A proline jutting from a loop just past the end of a helix marked the binding site on this target, a lytic transglycosylase domain-containing protein from an unclassified Mesorhizobium. The binder was a helical minibinder of 63 residues. Every structure and outcome here came from computer prediction, and none was confirmed by experiment.

Target sequence, possibly one domain of the protein: MSLLVLAALAQPATAKLQDSTTSIPANILELIGTCAPDVHPNTMWKILGHESGFTPFIIGVNEKGKERQVFRLKSQQEAAQKARELIAQGKSIDMGLGQIWSGNLKGLKLTPEEVFEPCTNVAAAAGLLMEAYERAVKQGFTDRQAMDQALSVYNTGKFDN

Starting binder: MGREWSIFLYAVAAKRAQLGLDVNAELMARLPEDIRERGAELAAQYSLEELERRKQEALNEDF

In silico complex, binder last:
Amino acid sequence: MSLLVLAALAQPATAKLQDSTTSIPANILELIGTCAPDVHPNTMWKILGHESGFTPFIIGVNEKGKERQVFRLKSQQEAAQKARELIAQGKSIDMGLGQIWSGNLKGLKLTPEEVFEPCTNVAAAAGLLMEAYERAVKQGFTDRQAMDQALSVYNTGKFDN
Amino acid sequence: MGREWSIFLYAVAAKRAQLGLDVNAELMARLPEDIRERGAELAAQYSLEELERRKQEALNEDF
């Protein structure tokens, strides 16, 4: 870890200022750029906005043919506890900023506590997107089309040919 | 493509820290080492104003 640059000068308080010329909040772009550096920030912004509306401690419950339940918790700890309860009940859930599916936790080697950490969640979302992108390239899509297909897979689970 | 944005994101933060301005140091430390090294090199080379301009240019690129 680089010791040189930022730890000695960290400031505890920040004022949130949004540039009126951009629709993307600055703190979201900073999170994306830090935690998903291999994906263009506009692409990640679209995913996080669509999946969670930029809500970090949100849980969606996947139920076939039924109204979906959504839980919004106040903290990482509360979200993780609720997620563990739902998983123990046999529920399939989506978690956090990128709506990471509970079935992916083992493959990602993440606990519910870890997945609700905002930076970790964004990194996981980017990883899943890049996996979908790679699959689309193998199916013959061009780079731009492959990313469009990867976004479709992320949102729906399917290419939209 | 996203890496250029992240490199300048770190470079701006490093320059701001050098100038005694607010930065989210904990978050910036989570960037990969190669990006941090590249950003630090840029921070040593350019003014804050130039780094901010280049960061905005990297954001405007289409993917």
């Amino acid at each position: 870890m680089s010791l040189l640059v930022l730890a000695a000068l960290a400031q505890p308080a920040t004022a949130k200022l949004q540039d009126s010329t951009t629709s993307i909040p600055a703190n979201i772009l900073e999170l994306i750029g830090t935690c998903a550096p291999d994906v263009h920030p506009n692409t990640m912004w679209k995913i996080l906005g669509h999946e969670s509306g930029f809500t970090p401690f949100i849980i969606g419950v996947n139920e076939k043919g039924k109204e979906r339940q959504v839980f919004r918790l106040k903290s990482q700890q509360e979200a993780a506890q609720k997620a563990r309860e739902l998983i123990a009940q046999g529920k399939s859930i989506d978690m956090g900023l990128g709506q990471i599916w509970s079935g992916n936790l083992k493959g990602l080697k993440l606990t519910p506590e870890e997945v609700f950490e905002p930076c970790t969640n964004v990194a996981a979302a980017a990883g899943l997107l890049m996996e979908a992108y790679e699959r689309a390239v193998k199916q013959g899509f061009t780079d731009r089309q492959a990313m469009d297909q990867a976004l479709s897979v992320y949102n729906t689970g399917k290419f939209d040919n | 493509m996203g890496r250029e944005w992240s490199i300048f994101l770190y470079a701006v933060a490093a320059k701001r820290a050098q100038l005694g301005l607010d930065v989210n140091a904990e978050l910036m430390a989570r960037l990969p080492e190669d990006i941090r090294e590249r950003g630090a090199e840029l921070a040593a080379q350019y003014s804050l104003e130039e780094l901010e301009r280049r960061k905005q240019e990297a954001l405007n690129e289409d993917f």

That proline, the target's P37, lay against the binder's S6, P32 and I35. The binder's first two helices covered the target helix running from L29 to T34, while its fourth reached P41. Binder R3 and R30 formed salt bridges with target D38 and E117, respectively. Each candidate was made from the running best and compared with it.

The first candidate carried A25Q, at a second-helix alanine with no lasting target contact. Predicted binding was essentially unchanged, and the swap was not kept. In a shifted pose, the glutamine hydrogen-bonded to the backbone of target L9 and A10 and touched L9 and Q11. These contacts lay outside the main site and apparently added little.

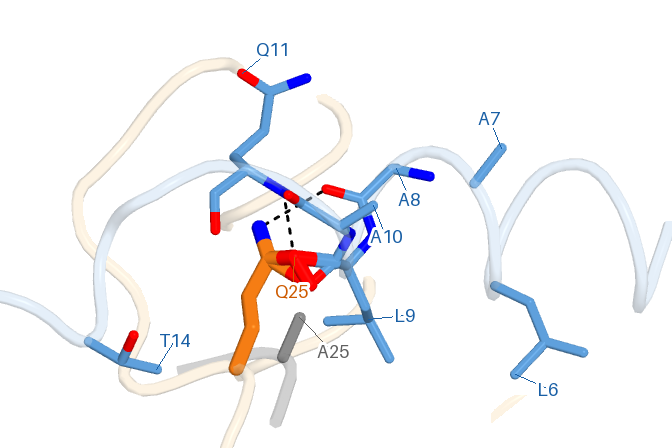
A25Q near target L9, A10 and Q11, with the old side chain in gray, the new one in orange and target residues in blue. The close-ups each come from a single predicted structure, whose polar contacts are dashed; the text follows the consensus of the predictions, so the two can differ.

N24L+L31K changed two binder loop residues: N24 grazed target E30, and L31 rested on T34. Predicted binding was far weaker, with no reliable placement of the binder. A long, charged lysine may have fitted poorly beside T34, but its effect could not be separated from that of N24L.

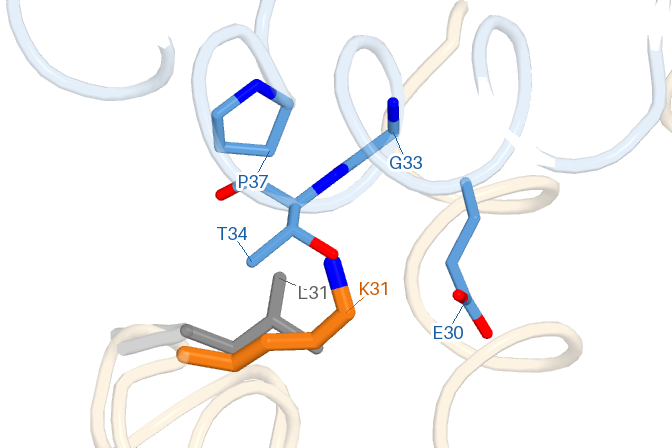
L31K, overlaid on the earlier pose, near target G33, T34 and P37.

M28W replaced a second-helix methionine that lay against target E30. The swap weakened predicted binding and left the pose uncertain. A rigid indole ring may have been harder to accommodate than a flexible methionine.

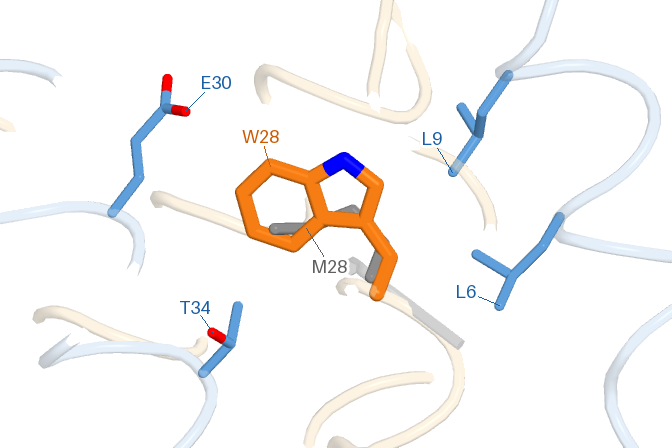
M28W with target L6, L9, E30 and T34.

Next came A29R, at a second-helix position with no regular hold on the target. Predicted binding stayed about level, so the alanine remained. The pose moved, but the arginine found no steady partner either, which probably explained its indifference.

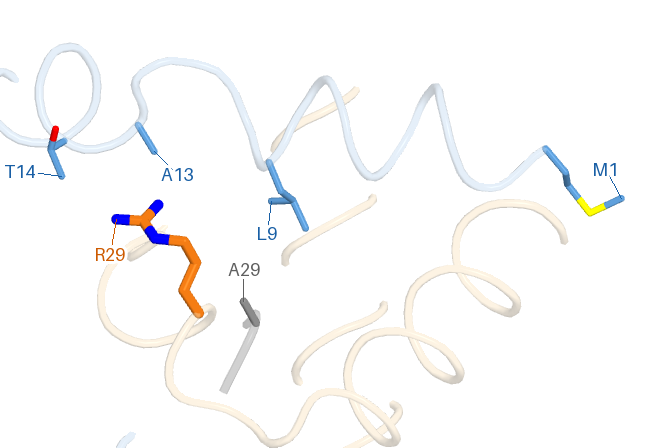
A29R with target M1, L9, A13 and T14.

M28P+F63H altered both the methionine on target E30 and the binder's terminal phenylalanine, which touched target M147. Weaker predicted binding followed, without a trustworthy pose. Proline lacks the backbone NH that helices use for hydrogen bonding, and histidine is more polar than phenylalanine, so either could have contributed.

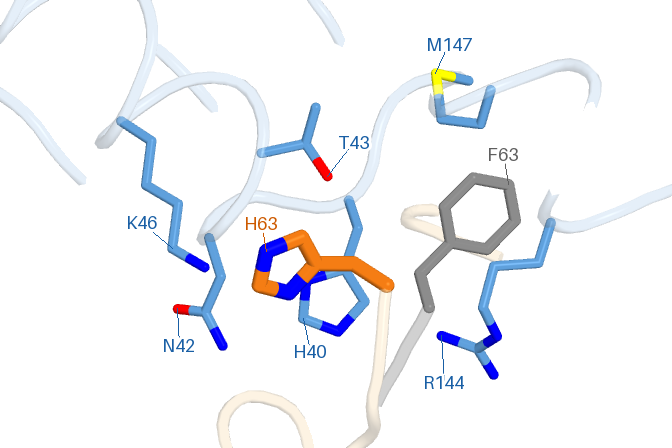
F63H with target H40, N42, R144 and M147.

L21E+N60D put acids in the loop after the binder's first helix and in its fourth helix, replacing residues that made no sustained target contact. Predicted binding was stronger, and this became the running best. Neither acid engaged the target, but the pose shifted so that binder R30 gained a hydrogen bond to target T120 and binder L31 reached P37. The benefit therefore seemed indirect, and neither swap could be credited alone.

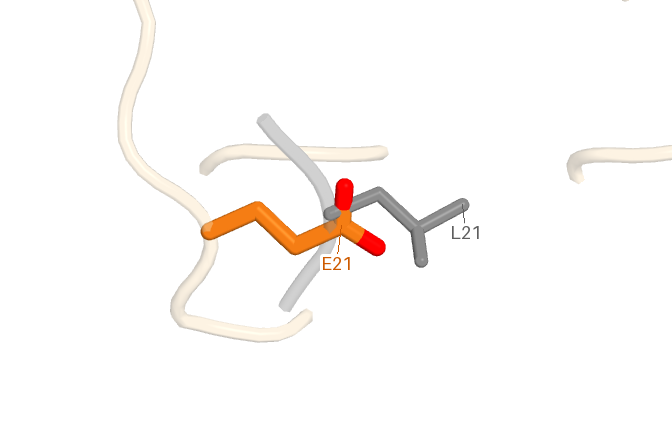
L21E, with no target residue close enough to draw.

D22P changed another binder loop residue that stood clear of the target. It made no real difference to predicted binding and was left out. Although the pose moved, the proline also stayed off the interface, and the loop seemed to tolerate its rigidity.

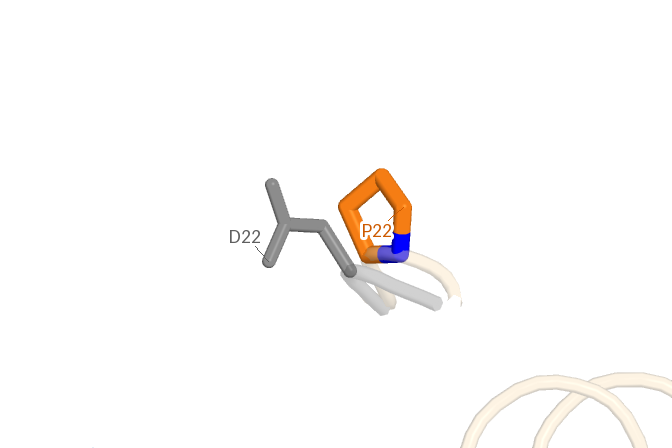
D22P, with the old binder overlaid on the new pose and no target residue in range.

W5Y+L9K addressed the first helix, where binder W5 covered target L29, G33 and P41, and binder L9 sat over G33. Predicted binding fell sharply, and no dependable pose emerged. Glycine has no side chain, so it lets a neighboring helix come close, and burying a lysine's charge there could have been costly. The pair alone did not show which swap was responsible.

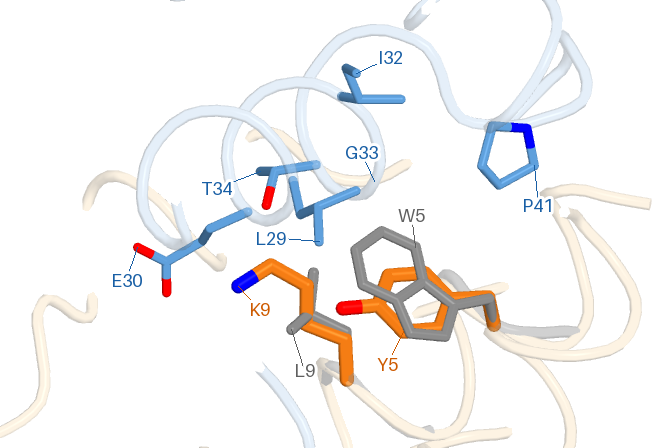
W5Y+L9K, overlaid on the earlier pose, with target L29, E30, G33 and P41.

M28K placed a positive charge where the binder's methionine met target E30. Predicted binding came out weaker. The lysine kept that contact and formed a salt bridge with E30, but the pose shifted: binder L59 gained a backbone hydrogen bond to target N42, while binder D62 lost touch with P41. Exposed salt bridges often yield little because water competes for both charges, and this one apparently did not offset the rearrangement.

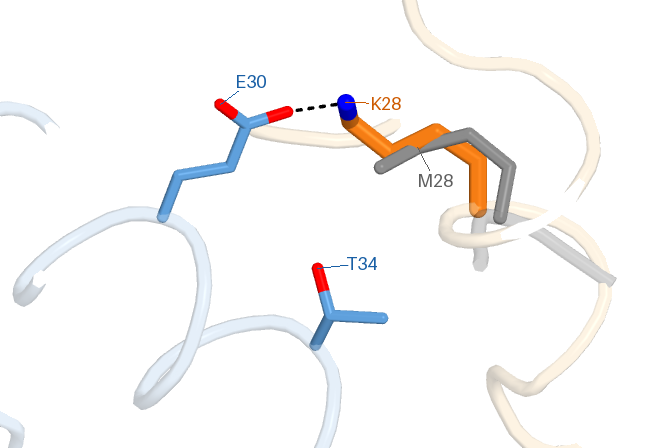
M28K beside target E30 and T34.

L27W+R30L changed two second-helix residues. Binder L27 nestled against target E30, T34 and C119, while binder R30 paired with E117, touched C119 and hydrogen-bonded to T120. The candidate was predicted to bind far more weakly and could not be placed with confidence. Leucine could not make the arginine's polar bonds, and tryptophan may have crowded the leucine's space, though their shares of the loss were unknown.

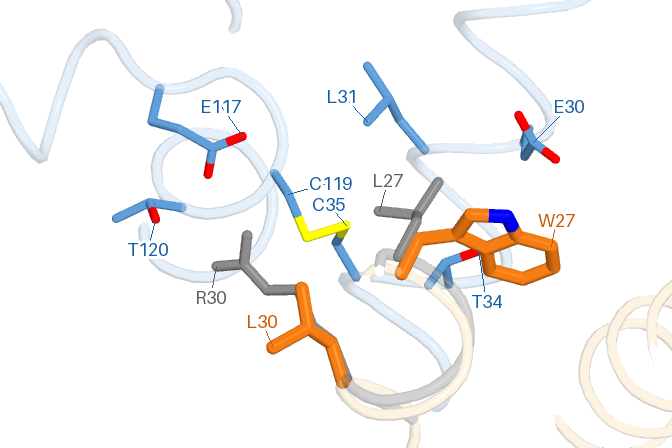
L27W+R30L, overlaid on the earlier pose, with target T34, E117, C119 and T120.

M1L replaced the binder's first residue, which only brushed target H40. Predicted binding weakened. The pose shifted and the leucine made no steady contact, but so marginal a loss hardly explained the result.

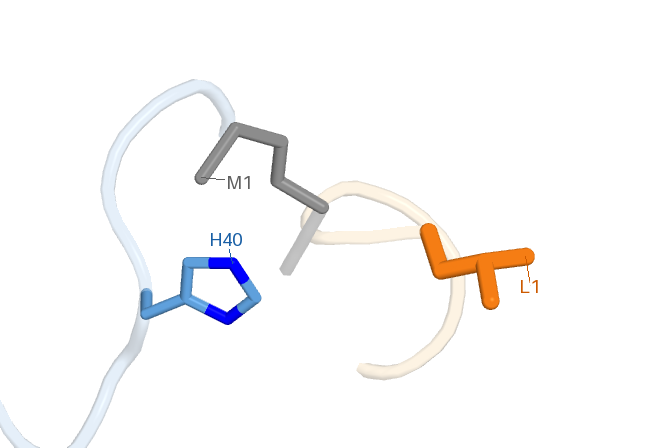
M1L near target H40.

L27N swapped the leucine lying against target E30, T34 and C119 for a polar residue of similar size. The prediction was for much weaker binding, with no convincing pose. This single swap suggested that the position needed a nonpolar side chain, since an amide pays for shedding water unless it finds hydrogen-bond partners.

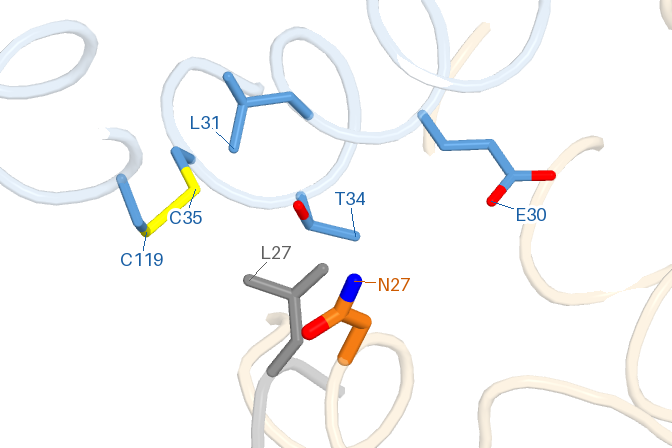
L27N among target E30, L31, T34 and C119.

M1T put a small, branched residue in place of the methionine skimming target H40. Predicted binding was far weaker. Threonine still grazed H40, and in the altered pose binder A58, L59 and E61 gained backbone hydrogen bonds around target H40 and N42. However, binder L27 lost C119, R30 lost its bond to T120, and D62 lost its bond to H40. Those losses may have outweighed the gains, although why position 1 affected the pose remained unclear.

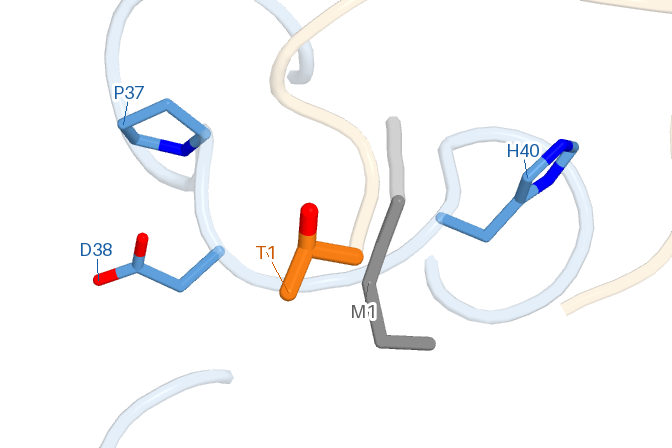
M1T near target P37, D38 and H40.

L31A trimmed the binder loop leucine that leaned on target T34 and P37. Predicted binding was far stronger, making this the new running best. The alanine only just reached T34 and binder M28 left E30, but binder W5 gained target I32 and binder S6 settled against G33. Removing bulk may have let the first helix seat more closely, a reading also consistent with the poor showing of the pair that put lysine here.

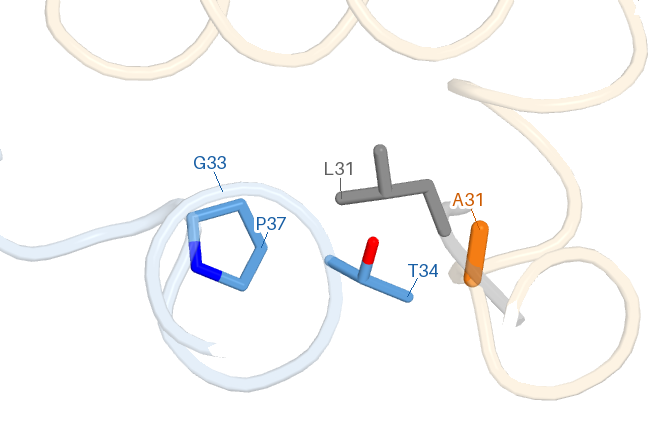
L31A facing target G33, T34 and P37.

W5Y was then tried alone, on a tryptophan that now touched target L29, I32, G33 and P41. It strengthened predicted binding and was carried forward. Tyrosine kept G33 and P41 and hydrogen-bonded to the backbone of L29. Binder S6 eased off G33, but L59 gained target L29, D62 bonded to the backbone of N42, and F63 reached W45. The smaller ring with its hydroxyl seemed to supply both a flat surface and a polar anchor. This cast suspicion on L9K in the earlier pair, although that pair had lacked L31A.

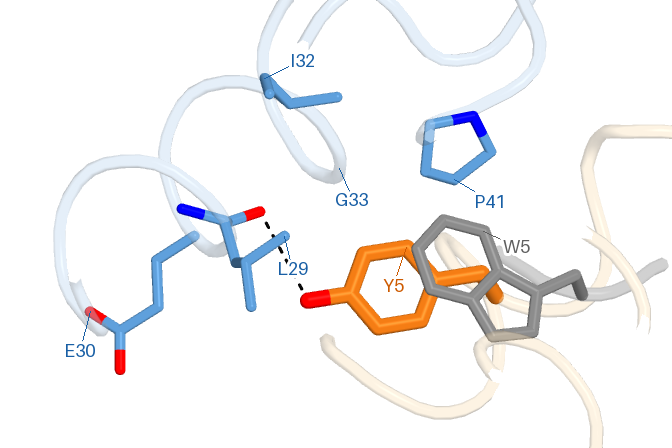
W5Y with target L29, I32, G33 and P41.

L9E introduced an acid where the binder's leucine covered target E30 and G33. Predicted binding dropped steeply, and the pose became unreliable. Repulsion from E30 was plausible, but since the candidate with lysine here had also fared badly, losing a nonpolar cover over G33 was the simpler shared explanation.

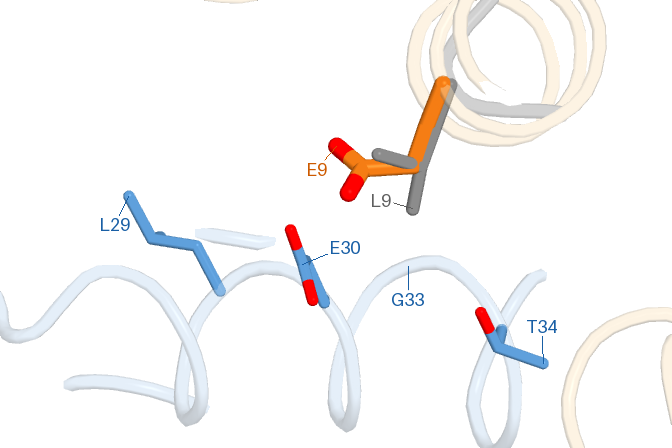
L9E, overlaid on the earlier pose, with target E30, G33 and T34.

D22Y+P32E changed the binder's unengaged loop aspartate and the proline that rested against target P37. Far weaker predicted binding resulted, with no settled pose. Position 22 had tolerated proline, so P32E was the likelier cause, as it removed a rigid nonpolar contact and brought an acid near target D38. An effect of the tyrosine could not be excluded.

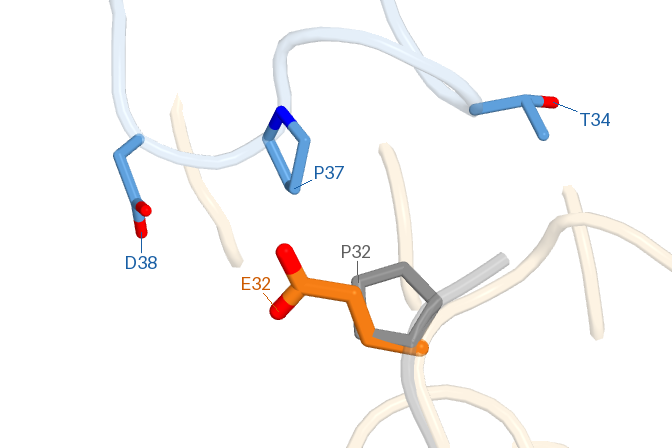
P32E, overlaid on the earlier pose, near target T34, P37 and D38.

The best design overall combined L21E+N60D, L31A and W5Y. Its interface was modelled with confidence, and its predicted binding was far stronger than that of the starting binder.

Final binder: MGREYSIFLYAVAAKRAQLGEDVNAELMARAPEDIRERGAELAAQYSLEELERRKQEALDEDF

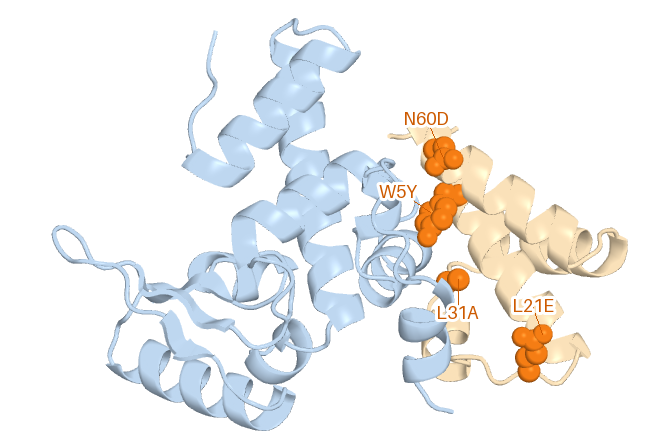
The final complex, with the target in pale blue, the binder in pale orange and the changed side chains as orange spheres.

For this target, the predictions favored a close, largely nonpolar fit over the helix bearing E30, G33 and T34. On the binder, that meant leucines at 9 and 27, tyrosine at 5 to cover target P41 and bond to the L29 backbone, and a small residue at 31. Binder S6 bonded to the G33 backbone and joined P32 against target P37. Around this core, binder arginines at 3 and 30 met the target acids D38 and E117, while L59, D62 and F63 covered the region around P41, though these were not tested singly. The predictions also favored the acid pair at 21 and 60 and keeping the methionines at 1 and 28, for reasons the contacts did not settle. They argued against charge at binder position 9, a polar residue at 27 and bulk at 31, and, less certainly, against replacing R30 or P32.